# Substitutions in a nanobody against a DUF3247 family protein

The target is a DUF3247 family protein from Gammaproteobacteria: MSRIAPRIHTDPAQIARLEALLPQLDGETQVELILHDGRRLLGTVAVRPTVQQYRNVAGDEGSNGQLRVDDYDTPVQQHHVWLDEIASIRRLPPRV

The starting nanobody, numbered sequentially rather than by an antibody scheme: QVQLQESGGGLVQAGGSLRLTCALSERISNILLAGWFRQPPGKEREFVASLLVINDETHYTDSVKGRFTISRDNAENTLYLQMNSLKTEDTAVYYCAAILKPRNPYLRYKRYWGQGTQVTVSS

Structure prediction before any mutation:
Amino acid sequence: MSRIAPRIHTDPAQIARLEALLPQLDGETQVELILHDGRRLLGTVAVRPTVQQYRNVAGDEGSNGQLRVDDYDTPVQQHHVWLDEIASIRRLPPRV
Amino acid sequence: QVQLQESGGGLVQAGGSLRLTCALSERISNILLAGWFRQPPGKEREFVASLLVINDETHYTDSVKGRFTISRDNAENTLYLQMNSLKTEDTAVYYCAAILKPRNPYLRYKRYWGQGTQVTVSS
Repeated sequence: MSRIAPRIHTDPAQIARLEALLPQLDGETQVELILHDGRRLLGTVAVRPTVQQYRNVAGDEGSNGQLRVDDYDTPVQQHHVWLDEIASIRRLPPRV
Repeated sequence: QVQLQESGGGLVQAGGSLRLTCALSERISNILLAGWFRQPPGKEREFVASLLVINDETHYTDSVKGRFTISRDNAENTLYLQMNSLKTEDTAVYYCAAILKPRNPYLRYKRYWGQGTQVTVSS
């Protein structure tokens, strides 16, 4: 079965934007994410994501990626985010 | 502290247009993400549109795509929501919102809300 995503991207410029996010999302990096719908997530990147091929519900093929972040304050809670939802990534400074 | 003030709401017939305005007390260049939310009668506040200030990338909830346009005017320090082809389900209190860039690395992003402006679409 093909991997399913709610959205897929075929435009090369958009795919390049997704791939440009990846260097900021190495595993164990602590980040503050702002999503395009205004949600804010704080946490630790579990595994560096990759841009992969998915199908949407209509069967169209294209690119996206999945990011898993363990919640900053309650690490047993996981957040799953699609790369195309991310408006901003900021690396958190070390805790003092 | 950022203040946001919406205006331009009112009563309009279905199919009509309105332009909402949000005056900002903060320079737009200090904003990361600007947006509009709405609260329909008896429902929770929901996302409508956003604009990423660094590159003007826009995003819309599905029900308003093609009908609503978010924009900004840096010189007037103002955000807009142009609403065309209005439907009765667009009736809501509309809120302007902004997320500011933190001033130092130990501060987090902070969101600010306006007071809201009523939009009523009659059939």

All structures and binding outcomes here are computed predictions, not measurements.

## Leu52Glu

Is the Leu52Glu design predicted to be a stronger binder than the reference, which is initially the starting nanobody? No, far weaker. Leu52 in the binder's CDR2 rests against target Ala87, and with glutamate there the complex cannot be modelled with confidence. Alanine offers only a methyl group, so a carboxylate beside it probably gives up water without gaining a partner.

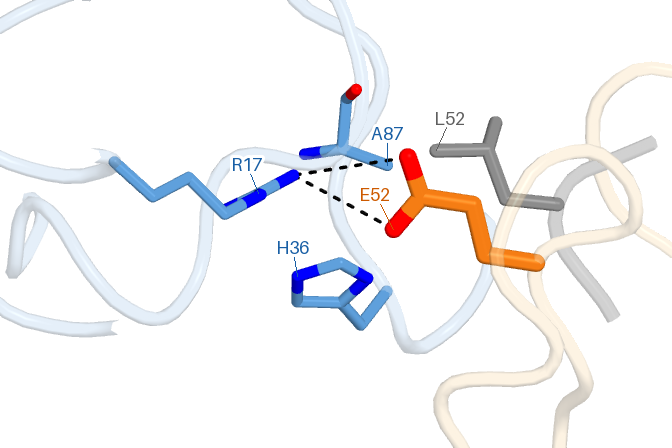
Leu52Glu near target Arg17, His36 and Ala87, with the old side chain gray, the new one orange and target residues blue. Dashes in these pictures mark polar contacts in a single prediction; a bond that most other predictions lack is treated as absent in the text.

## Ile28Phe/Tyr109Ser

Is the Ile28Phe/Tyr109Ser design predicted to be a poorer binder than the reference? No, it is a better one, and it becomes the reference. Position 28 in CDR1 has no lasting target contact with either residue. Tyr109 in CDR3 lies against target Glu32, Ile34 and Arg90, hydrogen bonding to Ser88 and, through its backbone, to Glu32. Serine keeps that backbone bond, adds one to target Arg40 and bonds to Glu32 with its hydroxyl.

Binder Leu32 loses its packing on target Ile34 and Ser88, while binder Leu33 gains Ile34. Binder Ile99 reaches target Arg40, and binder Arg108 trades its proximity to that like charge for a salt bridge with target Asp73. Removing the ring may let CDR3 settle closer to the target's strands, though neither substitution is tested alone.

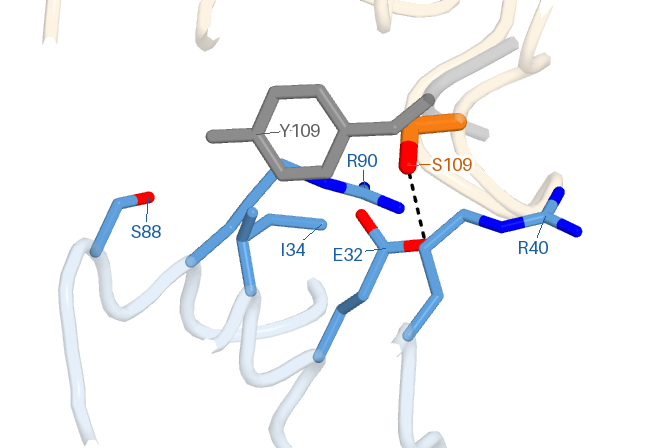
Tyr109Ser with target Glu32, Ile34, Arg40, Ser88 and Arg90.

## Leu33Ile/Tyr106Lys

Does Leu33Ile/Tyr106Lys improve predicted binding? No, the design is expected to bind much worse, and it has no reliable placement on the target. In the reference, Leu33 in CDR1 contacts target Ile34, while Tyr106 in CDR3 lies on target Pro93 and hydrogen bonds to the backbone of Pro94. Isoleucine branches closer to the backbone than leucine, and lysine lacks a flat ring to set against proline. Either change could be responsible.

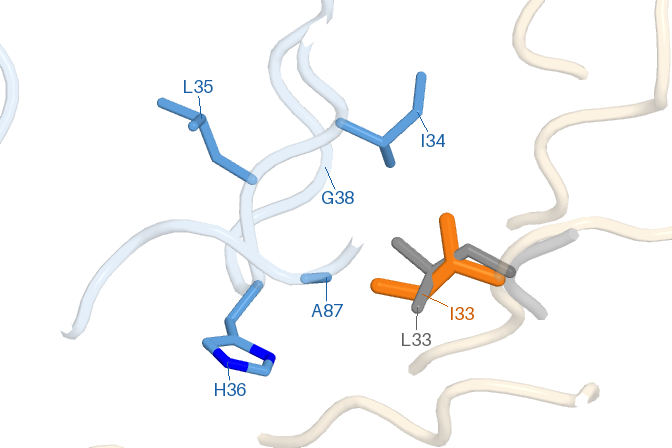
Leu33Ile with target Ile34, Leu35, His36, Gly38 and Ala87.

## Leu32Phe

Does predicted binding get worse or better with Leu32Phe? Much worse, most likely. Leu32 in the binder's CDR1 only grazes target Ile34. Phenylalanine makes fuller contact with it, but binder Arg111 loses its packing against target Arg40. These small shifts do not explain so large a drop, although the ring may be too bulky for the site.

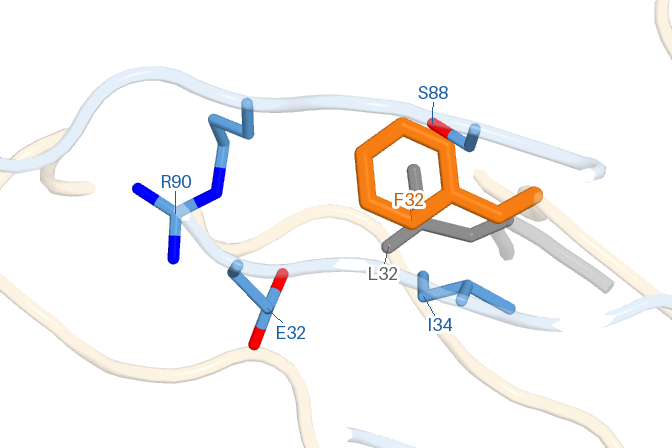
Leu32Phe with target Glu32, Ile34, Ser88 and Arg90.

## Ser50Asn/Ser109Lys

Is the Ser50Asn/Ser109Lys design a stronger binder than the reference in the prediction? No, far weaker, with no trustworthy bound structure. Ser50 in CDR2 hydrogen bonds to the backbone of target His36, and Ser109 in CDR3 bonds to target Glu32 and Arg40. Asparagine may not reproduce the short reach of a hydroxyl, and lysine brings positive charge near Arg40. Their effects cannot be separated.

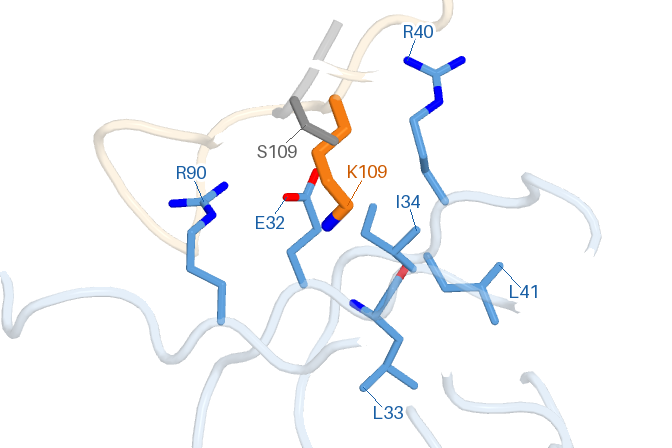
Ser109Lys overlaid on the reference pose, with target Glu32, Leu33, Ile34, Arg40, Leu41 and Arg90.

## Ser50Gln

Is the Ser50Gln design expected to be a poorer binder than the reference? Yes, much poorer. Its position on the target becomes uncertain, and this time the change at binder position 50 acts alone. Glutamine can form hydrogen bonds, but it is probably too long for the space in which serine meets the backbone of target His36. Polarity alone is not enough here.

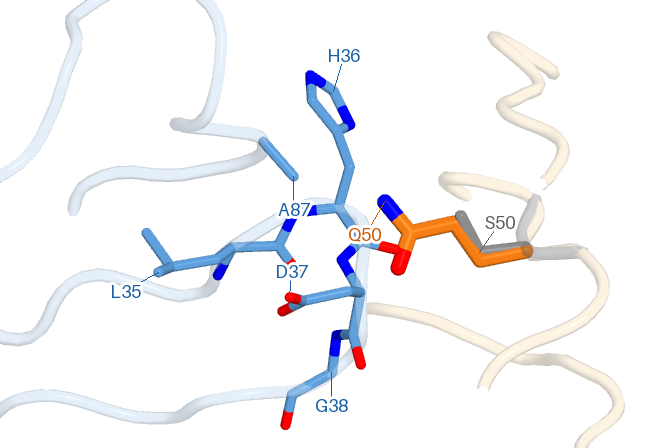
Ser50Gln overlaid on the reference pose, with target Leu35, His36, Asp37, Gly38 and Ala87.

## Leu32Phe/Arg108Lys

Does Leu32Phe/Arg108Lys make the nanobody bind better in the model? No, it binds far worse, and no dependable complex emerges. In the reference, binder Leu32 brushes target Ile34, while Arg108 in CDR3 lies against target Leu42 and forms a salt bridge with Asp73. Lysine keeps the charge but has less reach. Since Leu32Phe is very damaging by itself, the result says little about lysine.

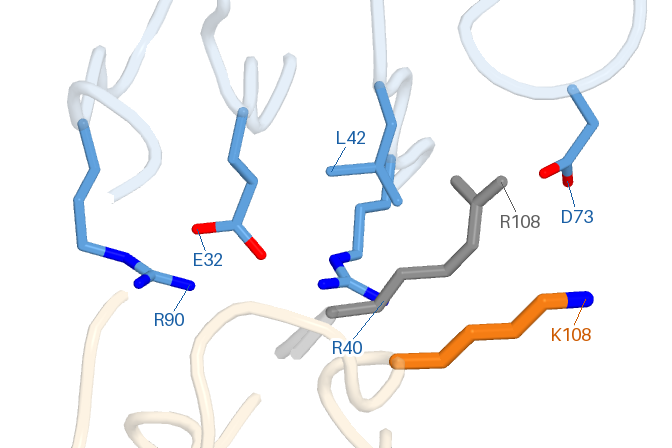
Arg108Lys with target Glu32, Arg40, Leu42, Asp73 and Arg90.

## Glu57Tyr/Leu107Ser

Is binding expected to get worse or better with Glu57Tyr/Leu107Ser? Worse, by a wide margin. Glu57 in CDR2 forms a salt bridge with Arg17 on a target helix, whereas tyrosine merely rests on Arg17 and His36. In CDR3, the backbone bond from Leu107 to target Arg90 disappears with serine. Binder His59 also loses its hydrogen bond to target His36, and binder Ile99 its contact with target Arg40. Binder Arg111 moves away from that like charge, but the polar losses in both loops probably outweigh any relief.

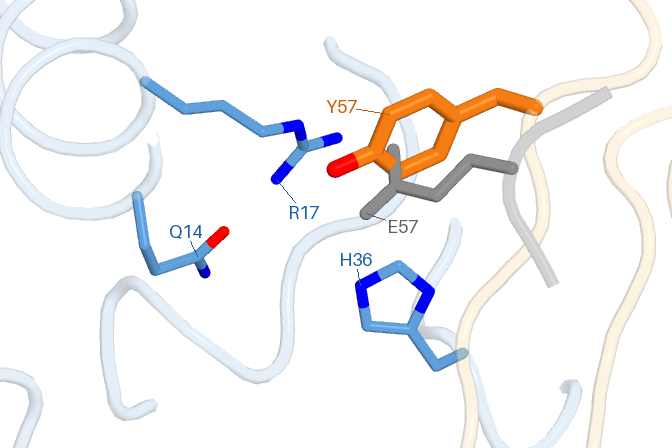
Glu57Tyr with target Gln14, Arg17 and His36.

## Glu57Tyr/Pro105Ile

Is the Glu57Tyr/Pro105Ile design modelled as a stronger binder than the reference? No, far weaker. At position 105 in CDR3, isoleucine preserves proline's backbone bond to target Arg90 and its contact with Pro93. Binder Tyr57 touches target His36 but cannot replace the salt bridge to Arg17. The bond from binder His59 to His36 is lost again, and binder Ile99 and Arg111 stop packing on target Arg40. Glu57Tyr, shared with the previous design, is the likelier cause, although it is not tested alone.

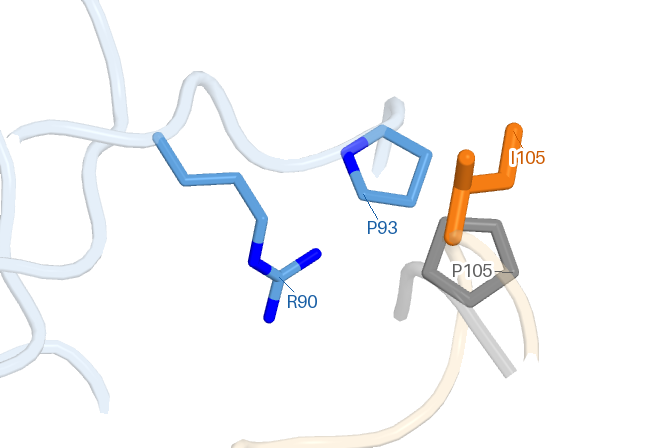
Pro105Ile with target Arg90 and Pro93.

## Ser50Tyr/Ser109Asp

Is the Ser50Tyr/Ser109Asp design a poorer binder than the reference in the prediction? Yes, far poorer, and how it would sit on the target is unresolved. Tyrosine puts a large ring where binder Ser50 bonds to the backbone of target His36. Aspartate puts a negative charge where binder Ser109 bonds to target Glu32, itself negative. Crowding and repulsion are both plausible explanations.

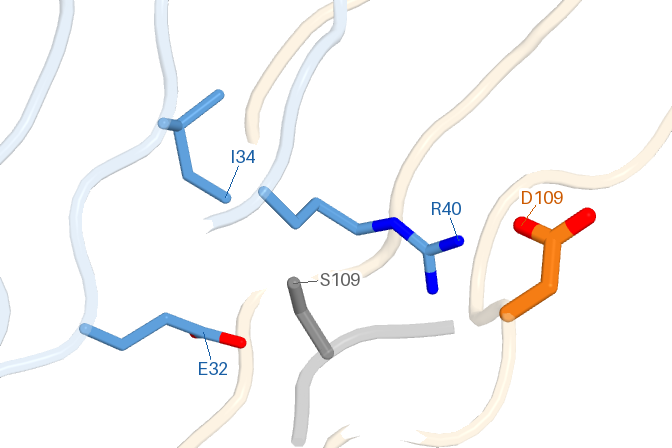
Ser109Asp overlaid on the reference pose, with target Glu32, Ile34 and Arg40.

## Ser109Pro

Does Ser109Pro raise predicted binding? No, it lowers it sharply. The hydrogen bonds from binder Ser109 to target Glu32 and Arg40 vanish, leaving only a glancing contact with Arg40. Binder Leu32 gains packing on target Ile34, but binder Leu33 and Ile99 lose theirs, and Ile99 also leaves Arg40. Proline has neither a backbone NH nor a hydroxyl, so it probably breaks the pairing that holds CDR3 against the target's strands.

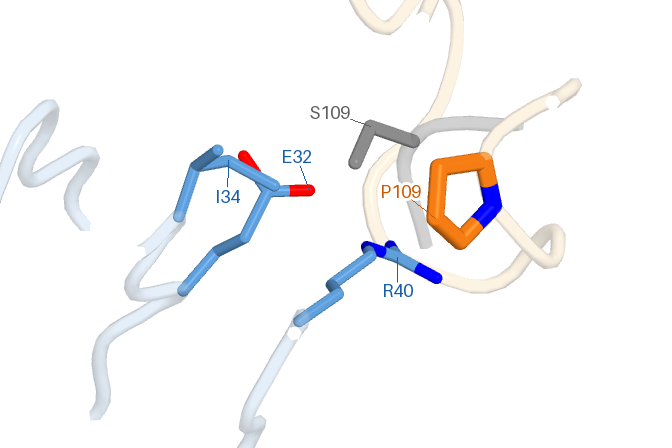
Ser109Pro with target Glu32, Ile34 and Arg40.

## Leu33Arg/Leu52Trp

Does modelled binding get worse or better with Leu33Arg/Leu52Trp? Much worse, most likely, and no credible bound arrangement is found. Binder Leu33 and Leu52 make nonpolar contacts with target Ile34 and Ala87, respectively. Arginine introduces charge at the first site, and tryptophan adds considerable bulk at the second. Either could spoil the fit.

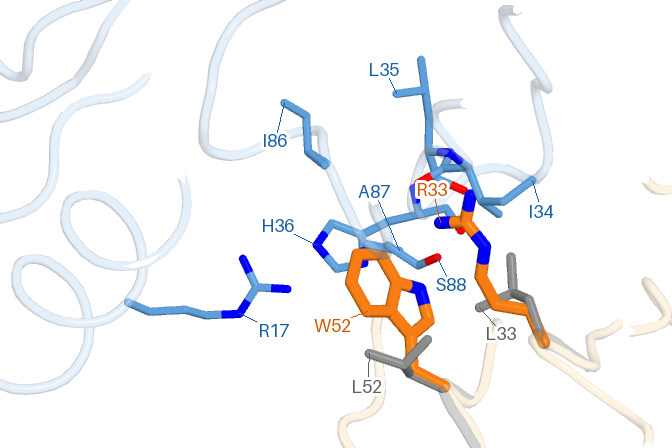
Leu33Arg/Leu52Trp overlaid on the reference pose, with target Arg17, Ile34, Leu35, His36, Ile86, Ala87 and Ser88.

## Ser50Ala/Pro105Tyr

Is the Ser50Ala/Pro105Tyr design expected to bind more strongly than the reference? No, much more weakly, and its pose is uncertain. Alanine is small but lacks the hydroxyl with which binder Ser50 bonds to target His36. Tyrosine replaces the rigid binder Pro105, which bonds through its backbone to target Arg90 and touches Pro93. The lost hydroxyl, a reshaped CDR3 or both may account for the drop.

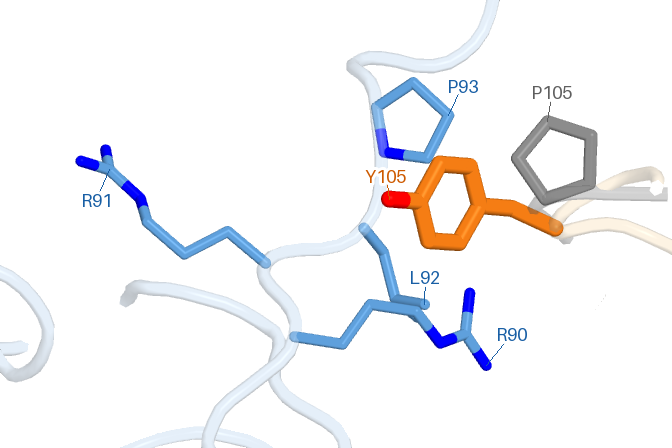
Pro105Tyr overlaid on the reference pose, with target Arg90, Arg91, Leu92 and Pro93.

## Leu32Val

Is the Leu32Val design predicted to be a poorer binder than the reference? No, it is a better binder, and it takes over as the reference. Valine in CDR1 packs against target Ile34, which leucine only skims, and the other contacts hold. Phenylalanine also reaches Ile34 yet fares badly, so the contact alone cannot be the explanation. A compact side chain probably makes it without disturbing its neighbours.

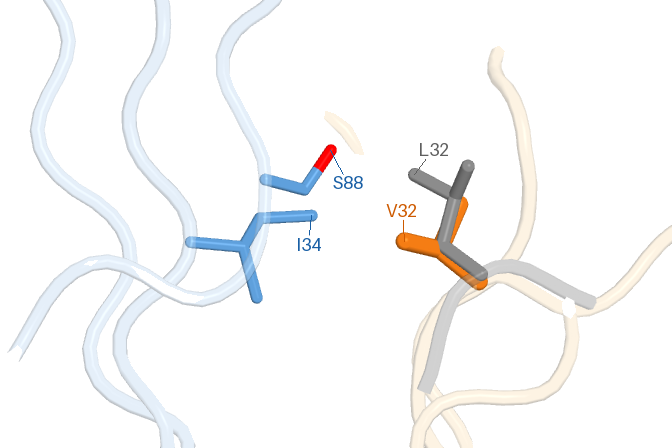
Leu32Val with target Ile34 and Ser88.

## Lys110Pro/Arg111Leu

Does Lys110Pro/Arg111Leu improve binding in the model? Yes, binding goes up, and this design is the new reference. Position 110 in CDR3 has only slight contact with target Arg40 as either lysine or proline. Binder Arg111 hydrogen bonds to the backbone of target Gly38 but places its charge near Arg40. Leucine gives up the bond and keeps the packing on Arg40, which binder Arg108 now also contacts. Removing positive charges beside an arginine plausibly helps, and proline may stiffen the loop, but neither substitution can be credited separately.

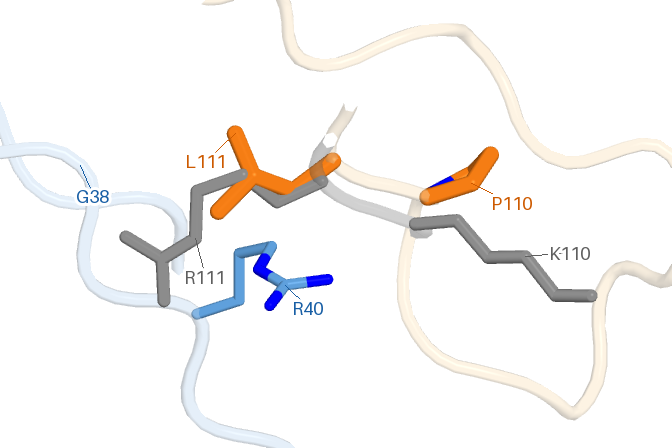
Lys110Pro/Arg111Leu with target Gly38 and Arg40.

## Leu107Asn

Does predicted binding get worse or better with Leu107Asn? Most likely neither, so the reference keeps leucine. Both residues at this CDR3 position bond to target Arg90 through the backbone, which may be why the side chain matters little here. That tolerance may have limits, since the bond is lost in Glu57Tyr/Leu107Ser.

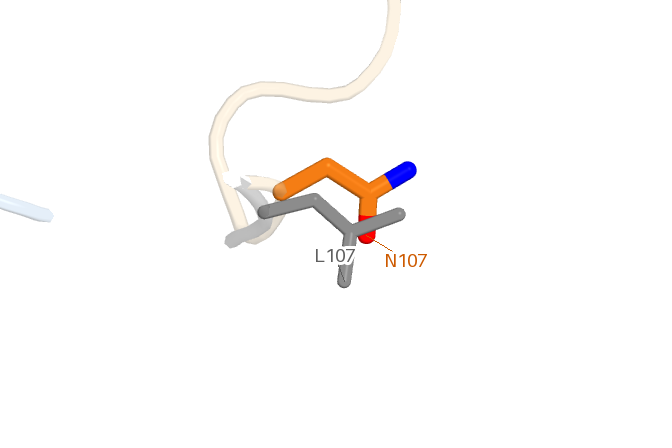
Leu107Asn, with no target residue near enough to be drawn.

## Ser50Phe/Glu57Asp

Is the Ser50Phe/Glu57Asp design computed to be a stronger binder than the reference? No, far weaker, with no convincing placement on the target. Phenylalanine cannot make the side-chain bond from binder Ser50 to target His36. Aspartate keeps the charge of binder Glu57 but may be too short to reach target Arg17. Every design that replaces Ser50 fares badly, so the cost of aspartate itself remains unknown.

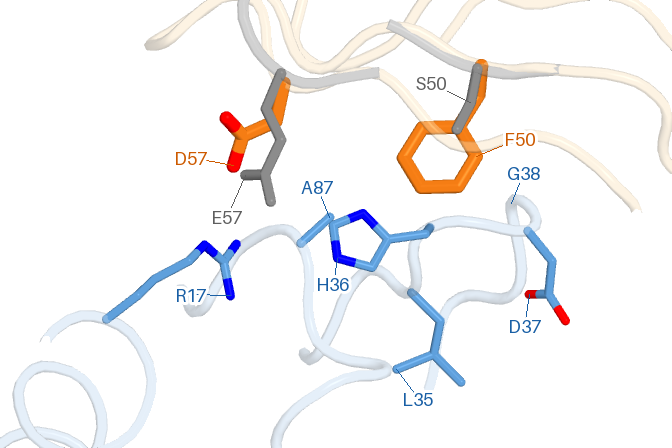
Ser50Phe/Glu57Asp overlaid on the reference pose, with target Arg17, Leu35, His36, Asp37, Gly38 and Ala87.

## Ile99Asp/Arg108Ser

Is the Ile99Asp/Arg108Ser design modelled as a poorer binder than the reference? Yes, much poorer, and the complex cannot be reliably placed. Ile99 in CDR3 fits against target Ile34, Gly38 and Arg40, and binder Arg108 also lies on Arg40. Aspartate might pair with that arginine, but it would put charge against nonpolar Ile34, while serine removes most of the packing surface at position 108. Both could contribute.

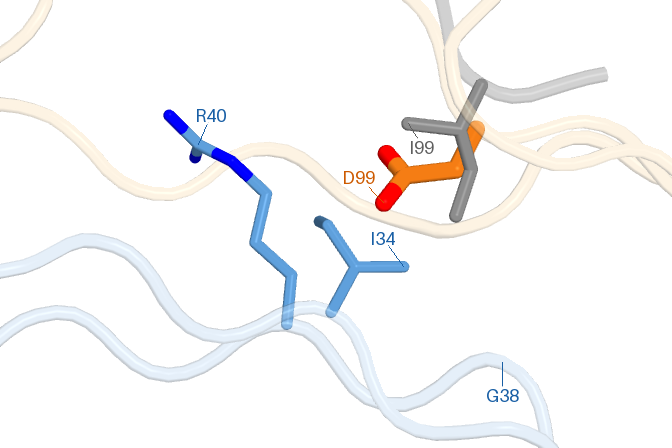
Ile99Asp with target Ile34, Gly38 and Arg40.

## Ile99Leu

Does Ile99Leu increase predicted binding? No, the design binds far worse. Leucine still touches target Ile34 and Arg40 but misses Gly38. Binder Pro102 and Pro105 switch from target Arg90 to Arg40, binder Tyr106 picks up target Tyr72, and binder Glu57 stops packing on target Arg17. Leucine and isoleucine are isomers, so the branching of isoleucine appears to help hold CDR3 in position.

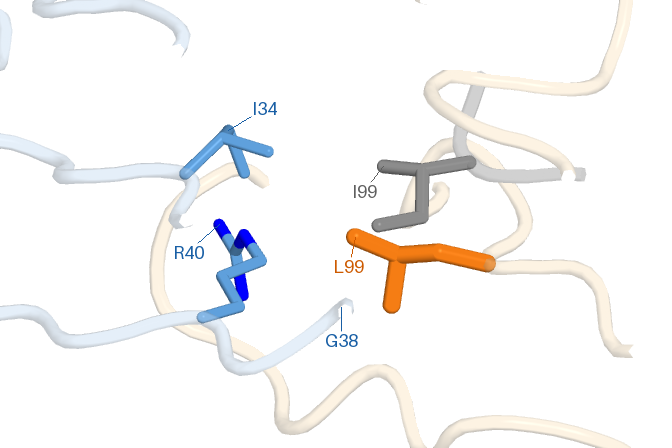
Ile99Leu with target Ile34, Gly38 and Arg40.

## What the target wants from a binder

The best design overall carries Ile28Phe/Leu32Val/Tyr109Ser/Lys110Pro/Arg111Leu. It has a confidently modelled interface and is predicted to bind far better than the starting nanobody.

Its sequence is: QVQLQESGGGLVQAGGSLRLTCALSERFSNIVLAGWFRQPPGKEREFVASLLVINDETHYTDSVKGRFTISRDNAENTLYLQMNSLKTEDTAVYYCAAILKPRNPYLRSPLYWGQGTQVTVSS

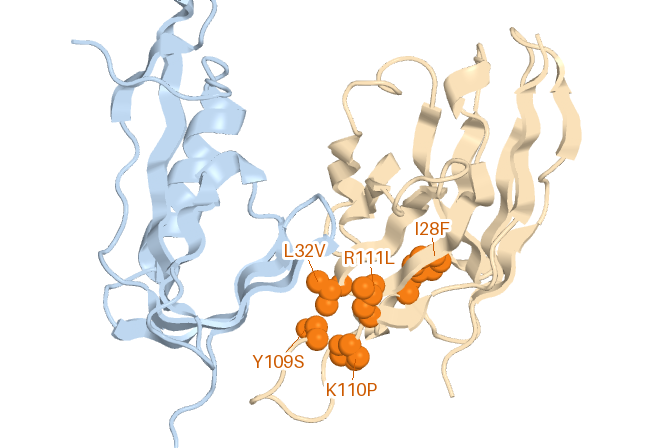
The whole final complex, with the target pale blue, the binder pale orange and side chains that differ from the start as orange spheres.

The predictions favor closely fitted aliphatic side chains around target Ile34, supplied by binder Val32, Leu33 and Ile99, with binder Leu52 against target Ala87. They also favor small hydroxyl side chains at binder positions 50 and 109: Ser50 bonds to the backbone of target His36, and Ser109 to target Glu32 and Arg40. Binder Phe47 and His59 add packing on His36.

Binder Glu57 appears worth keeping opposite target Arg17, while neutral residues are favored at binder positions 110 and 111, beside target Arg40. The backbones of binder Pro105 and Leu107 bond to target Arg90, and binder Tyr106 lies along target Pro93 to Arg95. Of these binder positions, 107 accepts asparagine with little change.

The predictions argue against a ring at binder position 32, a longer side chain at 50, glutamate at 52, leucine at 99 and proline at 109. Shape seems to matter as much as chemical class, since even a swap between isomers can displace CDR3.